# Nanobody mutants against a bacterial plasmid stabilization protein

Target, plasmid stabilization protein: MYTIVVSHSAEKDLERLPNAILKRVVIAIDGLASEPRPSGCKKLKGEKEQLYRVRIGDYRIIYMIADKIQVVDIRRIRHRKEVYE

Starting nanobody (both chains numbered sequentially): QVQLVESGGGLVQAGDSLTLSCAASGRTDSIIILGWFRQHPGKEREFVASIIKIIGITYYADSVKGRFTISRDDVKNMVYLQMNSLKPEDTAVYYCAADGRDSTNDDFDYYQYWGQGTQVTVSS

Predicted starting complex, target first:
Amino acid sequence: MYTIVVSHSAEKDLERLPNAILKRVVIAIDGLASEPRPSGCKKLKGEKEQLYRVRIGDYRIIYMIADKIQVVDIRRIRHRKEVYE
Amino acid sequence: QVQLVESGGGLVQAGDSLTLSCAASGRTDSIIILGWFRQHPGKEREFVASIIKIIGITYYADSVKGRFTISRDDVKNMVYLQMNSLKPEDTAVYYCAADGRDSTNDDFDYYQYWGQGTQVTVSS
């Protein structure tokens, strides 16, 4: 089981989520503790850190995996319209 | 599979504080969200507060923001509702609720497991 930590930015992102998507996002985050690379996750290119994203509706959970210490660090939860690149 | 038992209700005066407790037992490792709801006489149950177990983030109904605080003790499998500055309008049966990772309904207000409720009465 990986430990889930939430960045300050991701905490604020969670507070602003519409109720219609909130529970689905929470279930997905919970699932990353047992499977940090679920079906449909994507490793993001061009970053110094090893970042991943999963899609939940029109939102993306952006997170980092530190396998040696078994941590998943939730970095952002963003609407796809907010993403540059 | 999950049982919830509330305690701590009672009769208090307006302006008083009260702490509700909820003991969870059974397959508590499957729980992802814990919450408190309340039901006024003749009304539907309404959302009060919730906490996401794994990350500790909390949500509140507007009517209780700043007055109520939800918290948890994962070791004891307890969830609490600290109620401050109580008003007669807070008079209701309060229910502890929990939802698990195998839930069949994505609605934020849908919970699989419910306690029997505890009465809170706030007199003026």

All structures were modeled, so every effect on binding is a prediction and not a measurement.

## 1. Position 103

The first mutant changed CDR3 serine 103, which grazed target Lys23, to aspartate. Adding this mutation was predicted to make little difference to binding, and it was not kept. Asp103 formed a salt bridge with Lys23, perhaps of limited value because binder Asp99 already paired with that charge.

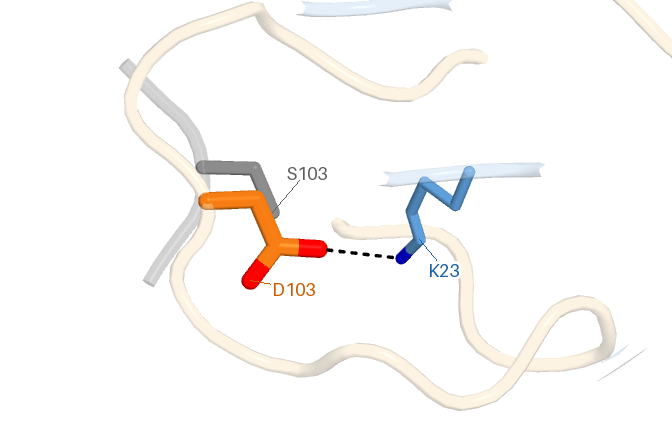
Serine 103 to aspartate beside target Lys23, with the old side chain gray, the new one orange and target residues blue. Only one of the repeated predictions is pictured each time, with dashes for its possible hydrogen bonds; a bond that most other predictions lack is treated as absent in the text.

## 2. Position 108

CDR3 phenylalanine 108, which packed against target Leu22, was changed to tyrosine. This mutant was predicted to bind less strongly than the parent sequence and was dropped. The ring shifted to target Asn19 and Ala20, and binder Ile54 lost target Ile4. The added hydroxyl probably suited the hydrophobic site poorly.

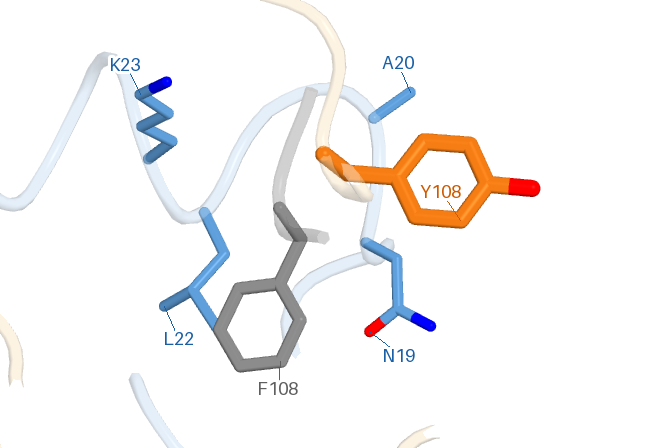
Phenylalanine 108 to tyrosine, with target Asn19, Ala20, Leu22 and Lys23.

## 3. Positions 33, 54, 107 and 110

The mutations were isoleucine 33 to leucine (CDR1), isoleucine 54 to methionine (CDR2), and aspartate 107 to asparagine and tyrosine 110 to arginine (CDR3). Ile33 had skimmed target Val26, Ile54 had contacted target Ile4 and Asp30, and both CDR3 residues had made backbone hydrogen bonds to target Lys23.

The set was expected to leave the complex about as stable, and the parent sequence stayed. Leu33 reached Lys23 and Arg110 bonded to target Asn19, but Met54 lost Ile4 and both Lys23 bonds disappeared. Gains and losses may have canceled.

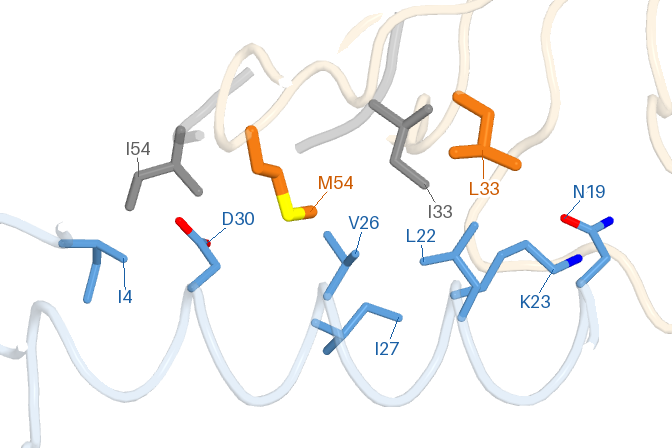
Isoleucine 54 to methionine and isoleucine 33 to leucine, with target residues including Ile4, Lys23, Val26 and Asp30.

## 4. Positions 54, 101, 104 and 106

This mutant combined isoleucine 54 to valine with three CDR3 mutations: arginine 101 to lysine, threonine 104 to aspartate and aspartate 106 to proline. On the target, Ile54 had touched Ile4 and Asp30, Arg101 had paired with Asp30, and Asp106 had rested on Arg24; Thr104 had no stable partner.

Together they were predicted to tighten binding, and the mutant became the parent sequence. Val54 kept both contacts, and Lys101 kept the salt bridge while also packing on target Ile27. Binder Asp109 gained a hydrogen bond to target Asn19, while Asp107 and Tyr110 lost theirs to target Lys23. Proline may have stiffened the loop, but no mutation could be credited alone.

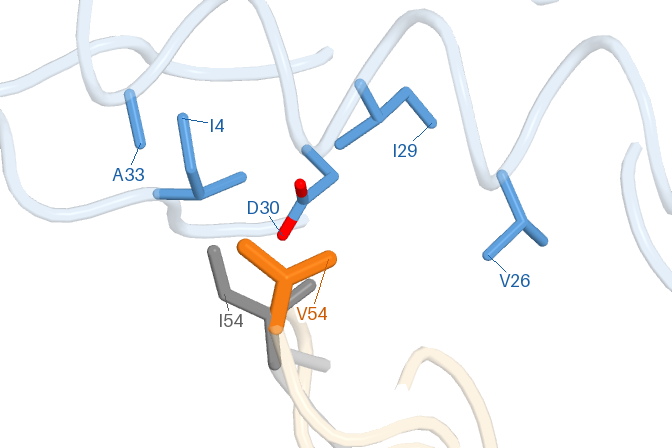
Isoleucine 54 to valine, with target Ile4, Val26, Ile29, Asp30 and Ala33.

## 5. Position 99

CDR3 aspartate 99, salt-bridged to target Lys23, was changed to glutamine. Modeled binding was about as strong as that of the parent sequence, which was retained. Gln99 hydrogen-bonded to Lys23, as did binder Ser103, suggesting that neutral polar partners could replace the charge pair.

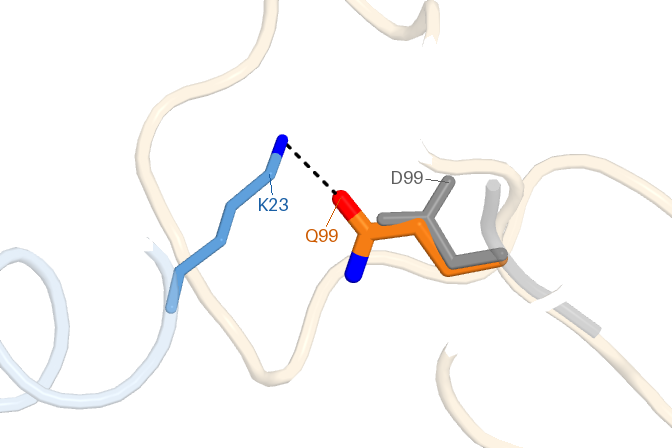
Aspartate 99 to glutamine, with target Lys23.

## 6. Positions 54, 103 and 109

The mutations were valine 54 to isoleucine, serine 103 to phenylalanine and aspartate 109 to isoleucine. Their original target contacts were, respectively, packing on Ile4 and Asp30, a light touch on Lys23 and a hydrogen bond to Asn19.

The combination was expected to weaken the complex and was discarded. Ile109 settled against target Leu22, while binder Phe108 lost Asn19, Leu22 and Lys23. The new hydrophobic side chains may have displaced a better one.

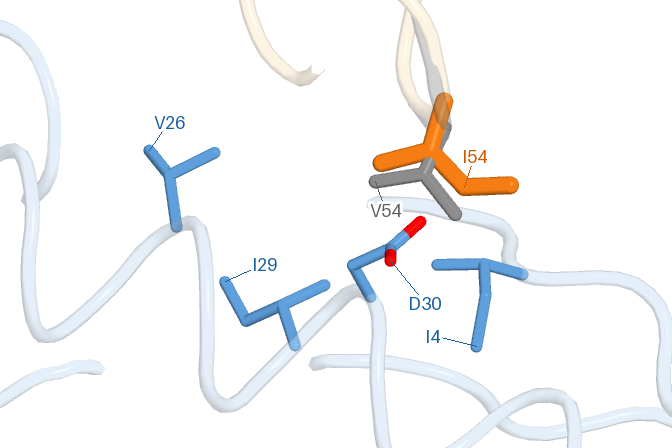
Valine 54 to isoleucine, with target Ile4, Val26, Ile29 and Asp30.

## 7. Position 100

CDR3 glycine 100, in marginal contact with target Lys23, was changed to serine. Adding this mutation was predicted to make binding tighter, and it was carried forward. Ser100 made no stable target contact, so the contacts did not explain the gain. Replacing a flexible glycine may have steadied the loop.

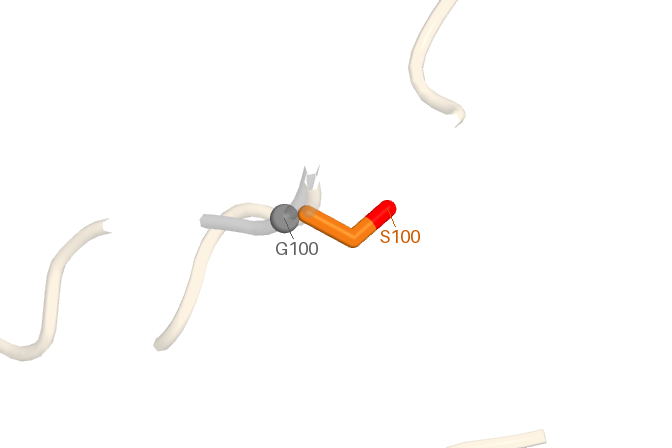
Glycine 100 to serine, with no target residue close enough to draw.

## 8. Positions 104, 105 and 106

In CDR3, aspartate 104 was changed to threonine, asparagine 105 to aspartate and proline 106 to aspartate. Asp104 had no stable partner, Asn105 had made a backbone hydrogen bond to target Lys23, and Pro106 had brushed target Asn19, Ala20 and Lys23.

The mutant was predicted to bind far less strongly, and the parent sequence stayed. The bond at 105 vanished, as did that between binder Asp109 and Asn19. Removing proline and placing three aspartates in a row may have distorted the loop.

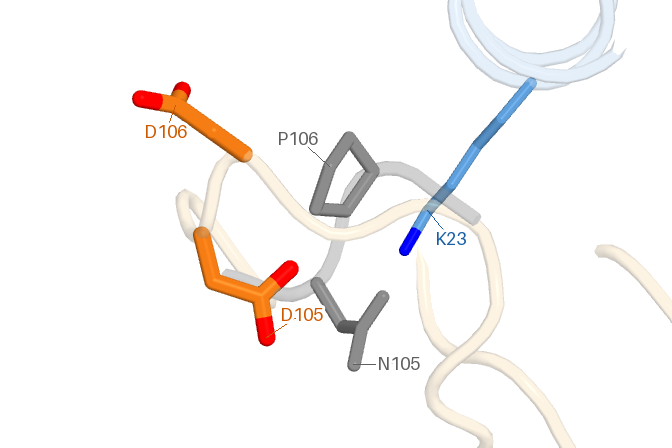
Proline 106 to aspartate and asparagine 105 to aspartate, with target Lys23.

## 9. Positions 33, 99, 103 and 112

This mutant carried isoleucine 33 to leucine, aspartate 99 to glutamine, serine 103 to aspartate and, also in CDR3, glutamine 112 to proline. Asp99 had paired with target Lys23 and Ser103 had grazed it; the others made no lasting contact.

The set was expected to strengthen the complex and became the parent sequence. Asp103 made a backbone hydrogen bond to Lys23, while Gln99 only skimmed it. The mutations at 99 and 103 had each been neutral in earlier backgrounds, so the gain may have come from relocating the negative charge or from indirect effects of Leu33 and Pro112.

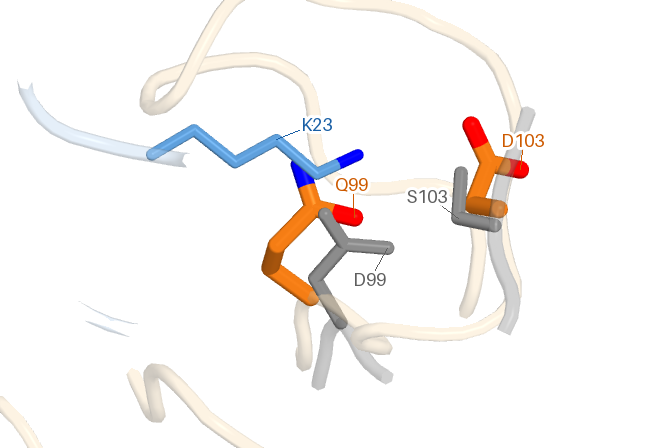
Serine 103 to aspartate and aspartate 99 to glutamine, with target Lys23.

## 10. Positions 57, 105 and 107

CDR2 isoleucine 57 to histidine was combined with asparagine 105 to serine and aspartate 107 to serine. On the target, Ile57 had rested on Glu11, Asn105 had bonded to Lys23, and Asp107 had brushed Asn19 and Lys23.

Adding them was predicted to make binding much weaker, and none was kept. The serines preserved the earlier contacts, but His57 moved to target Glu15. Binder Ile32, Ile55 and Lys101 each lost a packing partner, suggesting that the nanobody sat differently on the target.

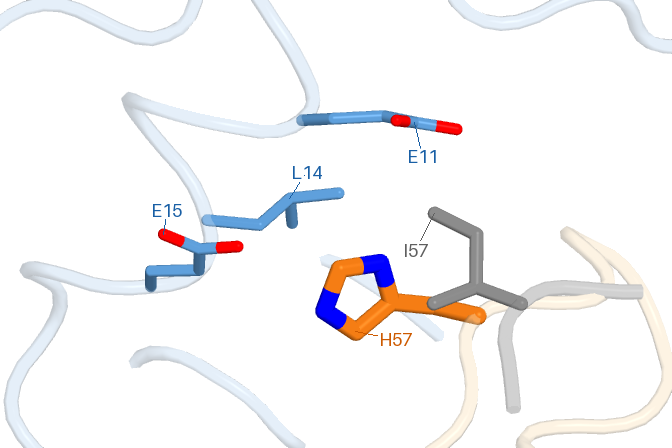
Isoleucine 57 to histidine, with target Glu11, Leu14 and Glu15.

## 11. Positions 100, 103, 106 and 109

The CDR3 mutations were serine 100 to threonine, aspartate 103 to serine, proline 106 to aspartate and aspartate 109 to glycine. Asp103 and Asp109 had hydrogen-bonded to target Lys23 and Asn19, respectively; the other two touched the target only lightly.

Predicted binding fell below that of the parent sequence, which was retained. Ser103 still bonded to Lys23, but the Asn19 bond was lost and binder Ile55 left target Ile4. As in mutant 8, losing proline may have loosened the loop, although this was not isolated.

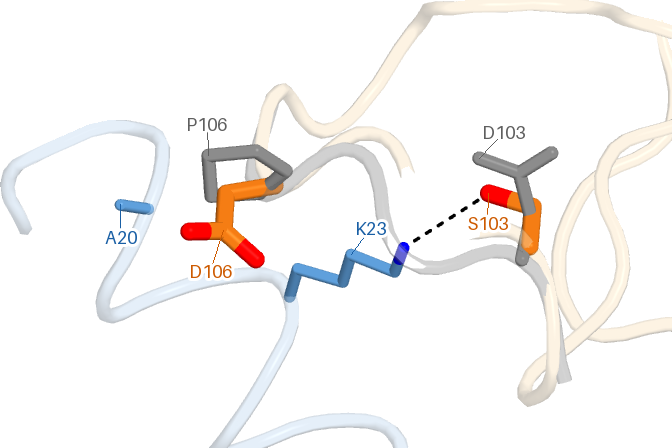
Proline 106 to aspartate and aspartate 103 to serine, with target Ala20 and Lys23.

## 12. Position 111

CDR3 tyrosine 111, which had no stable target contact, was changed to phenylalanine. This was expected to weaken the complex and was not adopted. Phe111 also stayed off the target, and binder Gln99 gained a hydrogen bond to target Lys23, leaving the decline unexplained. The hydroxyl may have supported the nanobody's own structure.

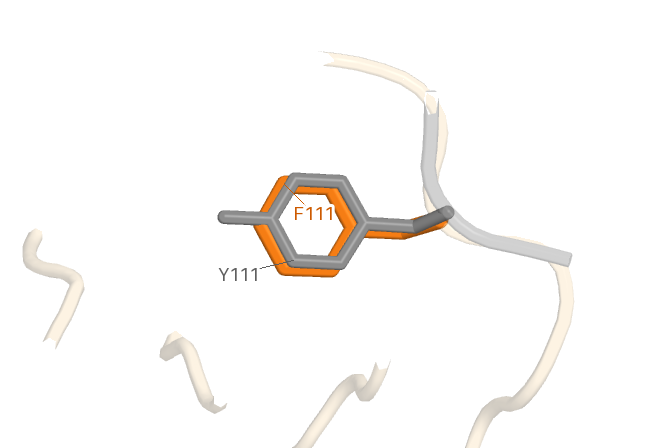
Tyrosine 111 to phenylalanine, with no target residue near enough to show.

## 13. Positions 55, 100 and 105

CDR2 isoleucine 55 to valine accompanied serine 100 to isoleucine and asparagine 105 to phenylalanine. Ile55 had packed against target Ile4 and Val6, while Ser100 had grazed target Lys23 and Asn105 had bonded to it.

These mutations were predicted to make binding weaker and were dropped. Val55 exchanged Ile4 for target Leu14 and Ile29, and binder Ile57 left target Glu11. Phe105 kept the backbone bond, but binder Asp103 lost its own. Greater hydrophobic bulk may have been a poor match for the charged Lys23.

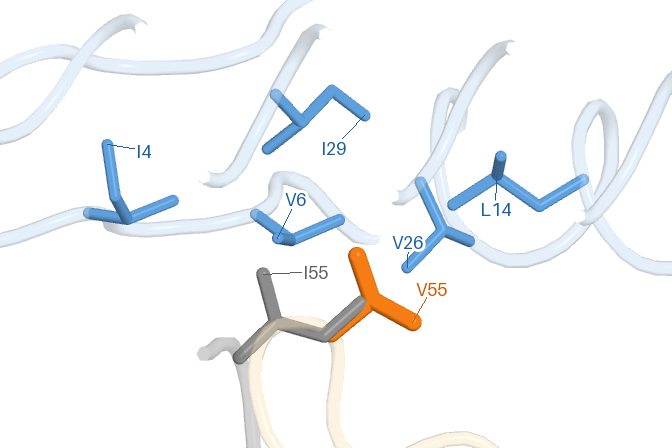
Isoleucine 55 to valine, with target Ile4, Val6, Leu14, Val26 and Ile29.

## 14. Positions 29, 107 and 109

The mutations were aspartate 29 to serine (CDR1), aspartate 107 to glutamate and aspartate 109 to glycine. Asp29 had no stable partner, Asp107 had brushed target Asn19 and Lys23, and Asp109 had hydrogen-bonded to Asn19.

The mutant was predicted to bind more strongly and became the parent sequence. Binder Asp103 gained a salt bridge with Lys23, although the Asp109 bond was lost and binder Ile55 left target Ile4. Ser29 lightly touched target Asp30, so removing a like charge there may have relieved repulsion. Individual contributions were not separated.

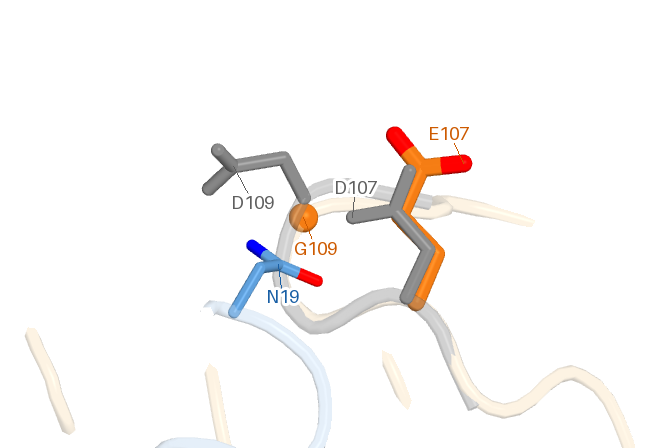
Aspartate 107 to glutamate and aspartate 109 to glycine, with target Asn19.

## 15. Positions 32, 57, 101 and 108

This mutant combined isoleucine 32 to valine (CDR1), isoleucine 57 to leucine, lysine 101 to leucine and phenylalanine 108 to valine. On the target, Ile32 had covered Lys23, Val26 and Ile27; Ile57 had touched Glu11; Lys101 had engaged Ile27 and Asp30; and Phe108 had contacted Asn19, Leu22, Lys23 and Val26.

The set was expected to weaken the complex greatly and was discarded. No reliable binding arrangement emerged, so new contacts could not be assigned. Shrinking two central side chains while removing a salt bridge probably cost too much at once.

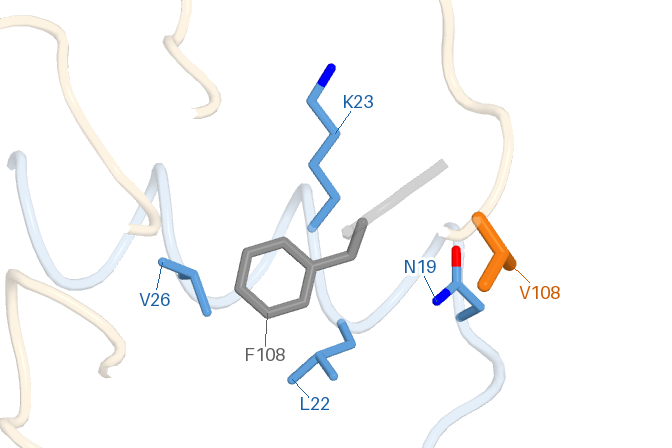
Phenylalanine 108 to valine, overlaid on the parent sequence's pose, with target Asn19, Leu22, Lys23 and Val26.

## 16. Position 99

Glutamine 99, which skimmed target Lys23, was changed to isoleucine. Adding this mutation was predicted to make binding far weaker, and it was not kept. Ile99 also skimmed Lys23, but binder Asp103 lost its backbone bond to that residue and Val54 lost target Ile4. Since aspartate and glutamine had both been tolerated, a branched, nonpolar side chain probably disturbed the polar surroundings of the lysine.

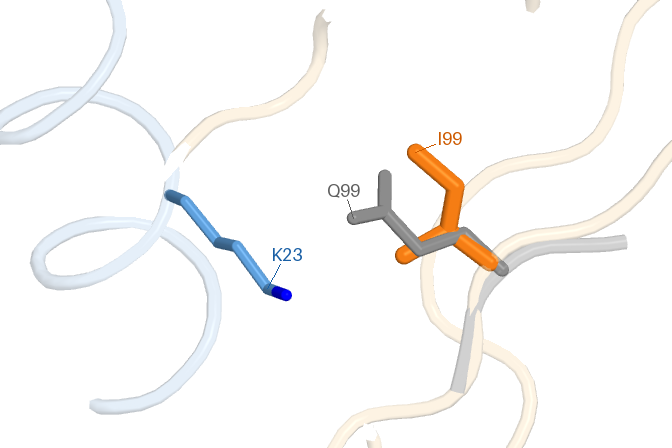
Glutamine 99 to isoleucine, with target Lys23.

## 17. Position 54

Valine 54, packed against target Ile4, Ile29 and Asp30, was changed to alanine. The mutant was predicted to bind about as strongly as the parent sequence, which was retained. Ala54 kept only Asp30, but binder Ile55 regained Ile4 and may have compensated.

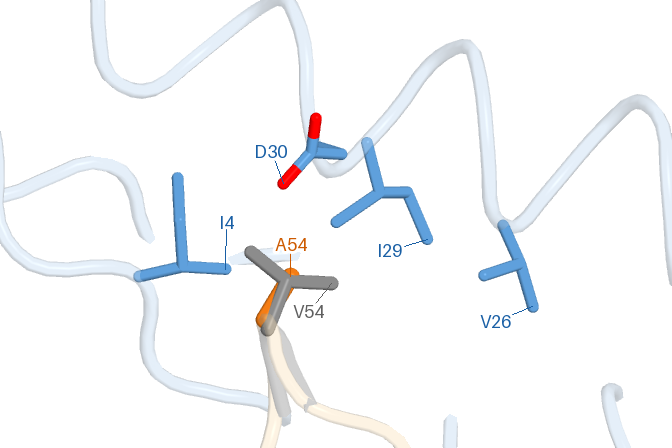
Valine 54 to alanine, with target Ile4, Val26, Ile29 and Asp30.

## Best design and target preferences

The best design was mutant 14, which also carried the mutations from mutants 4, 7 and 9. Its interface was modeled with confidence, and its predicted binding was far stronger than that of the starting nanobody.

Final sequence: QVQLVESGGGLVQAGDSLTLSCAASGRTSSIILLGWFRQHPGKEREFVASIIKVIGITYYADSVKGRFTISRDDVKNMVYLQMNSLKPEDTAVYYCAAQSKDDDNPEFGYYPYWGQGTQVTVSS

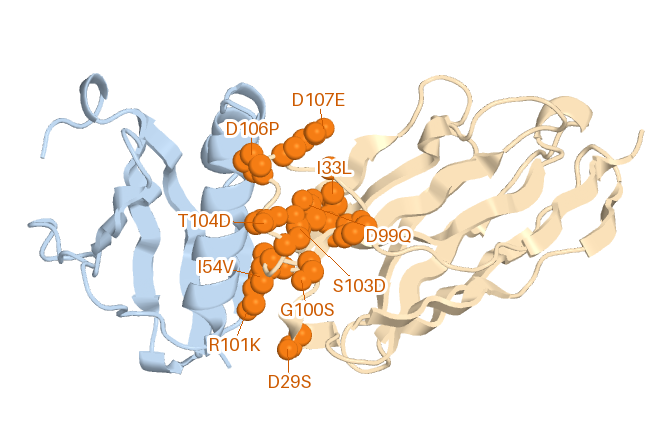
The final complex, with the target pale blue, the binder pale orange and side chains that differ from the start as orange spheres.

The predictions favored hydrophobic coverage of the target helix bearing Leu22, Val26 and Ile27, supplied by binder Ile32, Ile52 and Phe108. Aliphatic residues at binder positions 54, 55 and 57 extended this to target Ile4, Val6 and Glu11, with some freedom in size at 54.

Around this patch, they favored a positive side chain at binder 101 for target Asp30, and polar residues near target Lys23: glutamine or aspartate at 99, a salt bridge from Asp103 and a backbone bond from position 105. Binder Ser100, Tyr111 and, less certainly, Pro106 appeared to help indirectly. The predictions argued against tyrosine at 108, isoleucine at 99 and phenylalanine at 111, and, in combined mutants only, against adding hydrophobic bulk to CDR3 or trimming several central contacts together.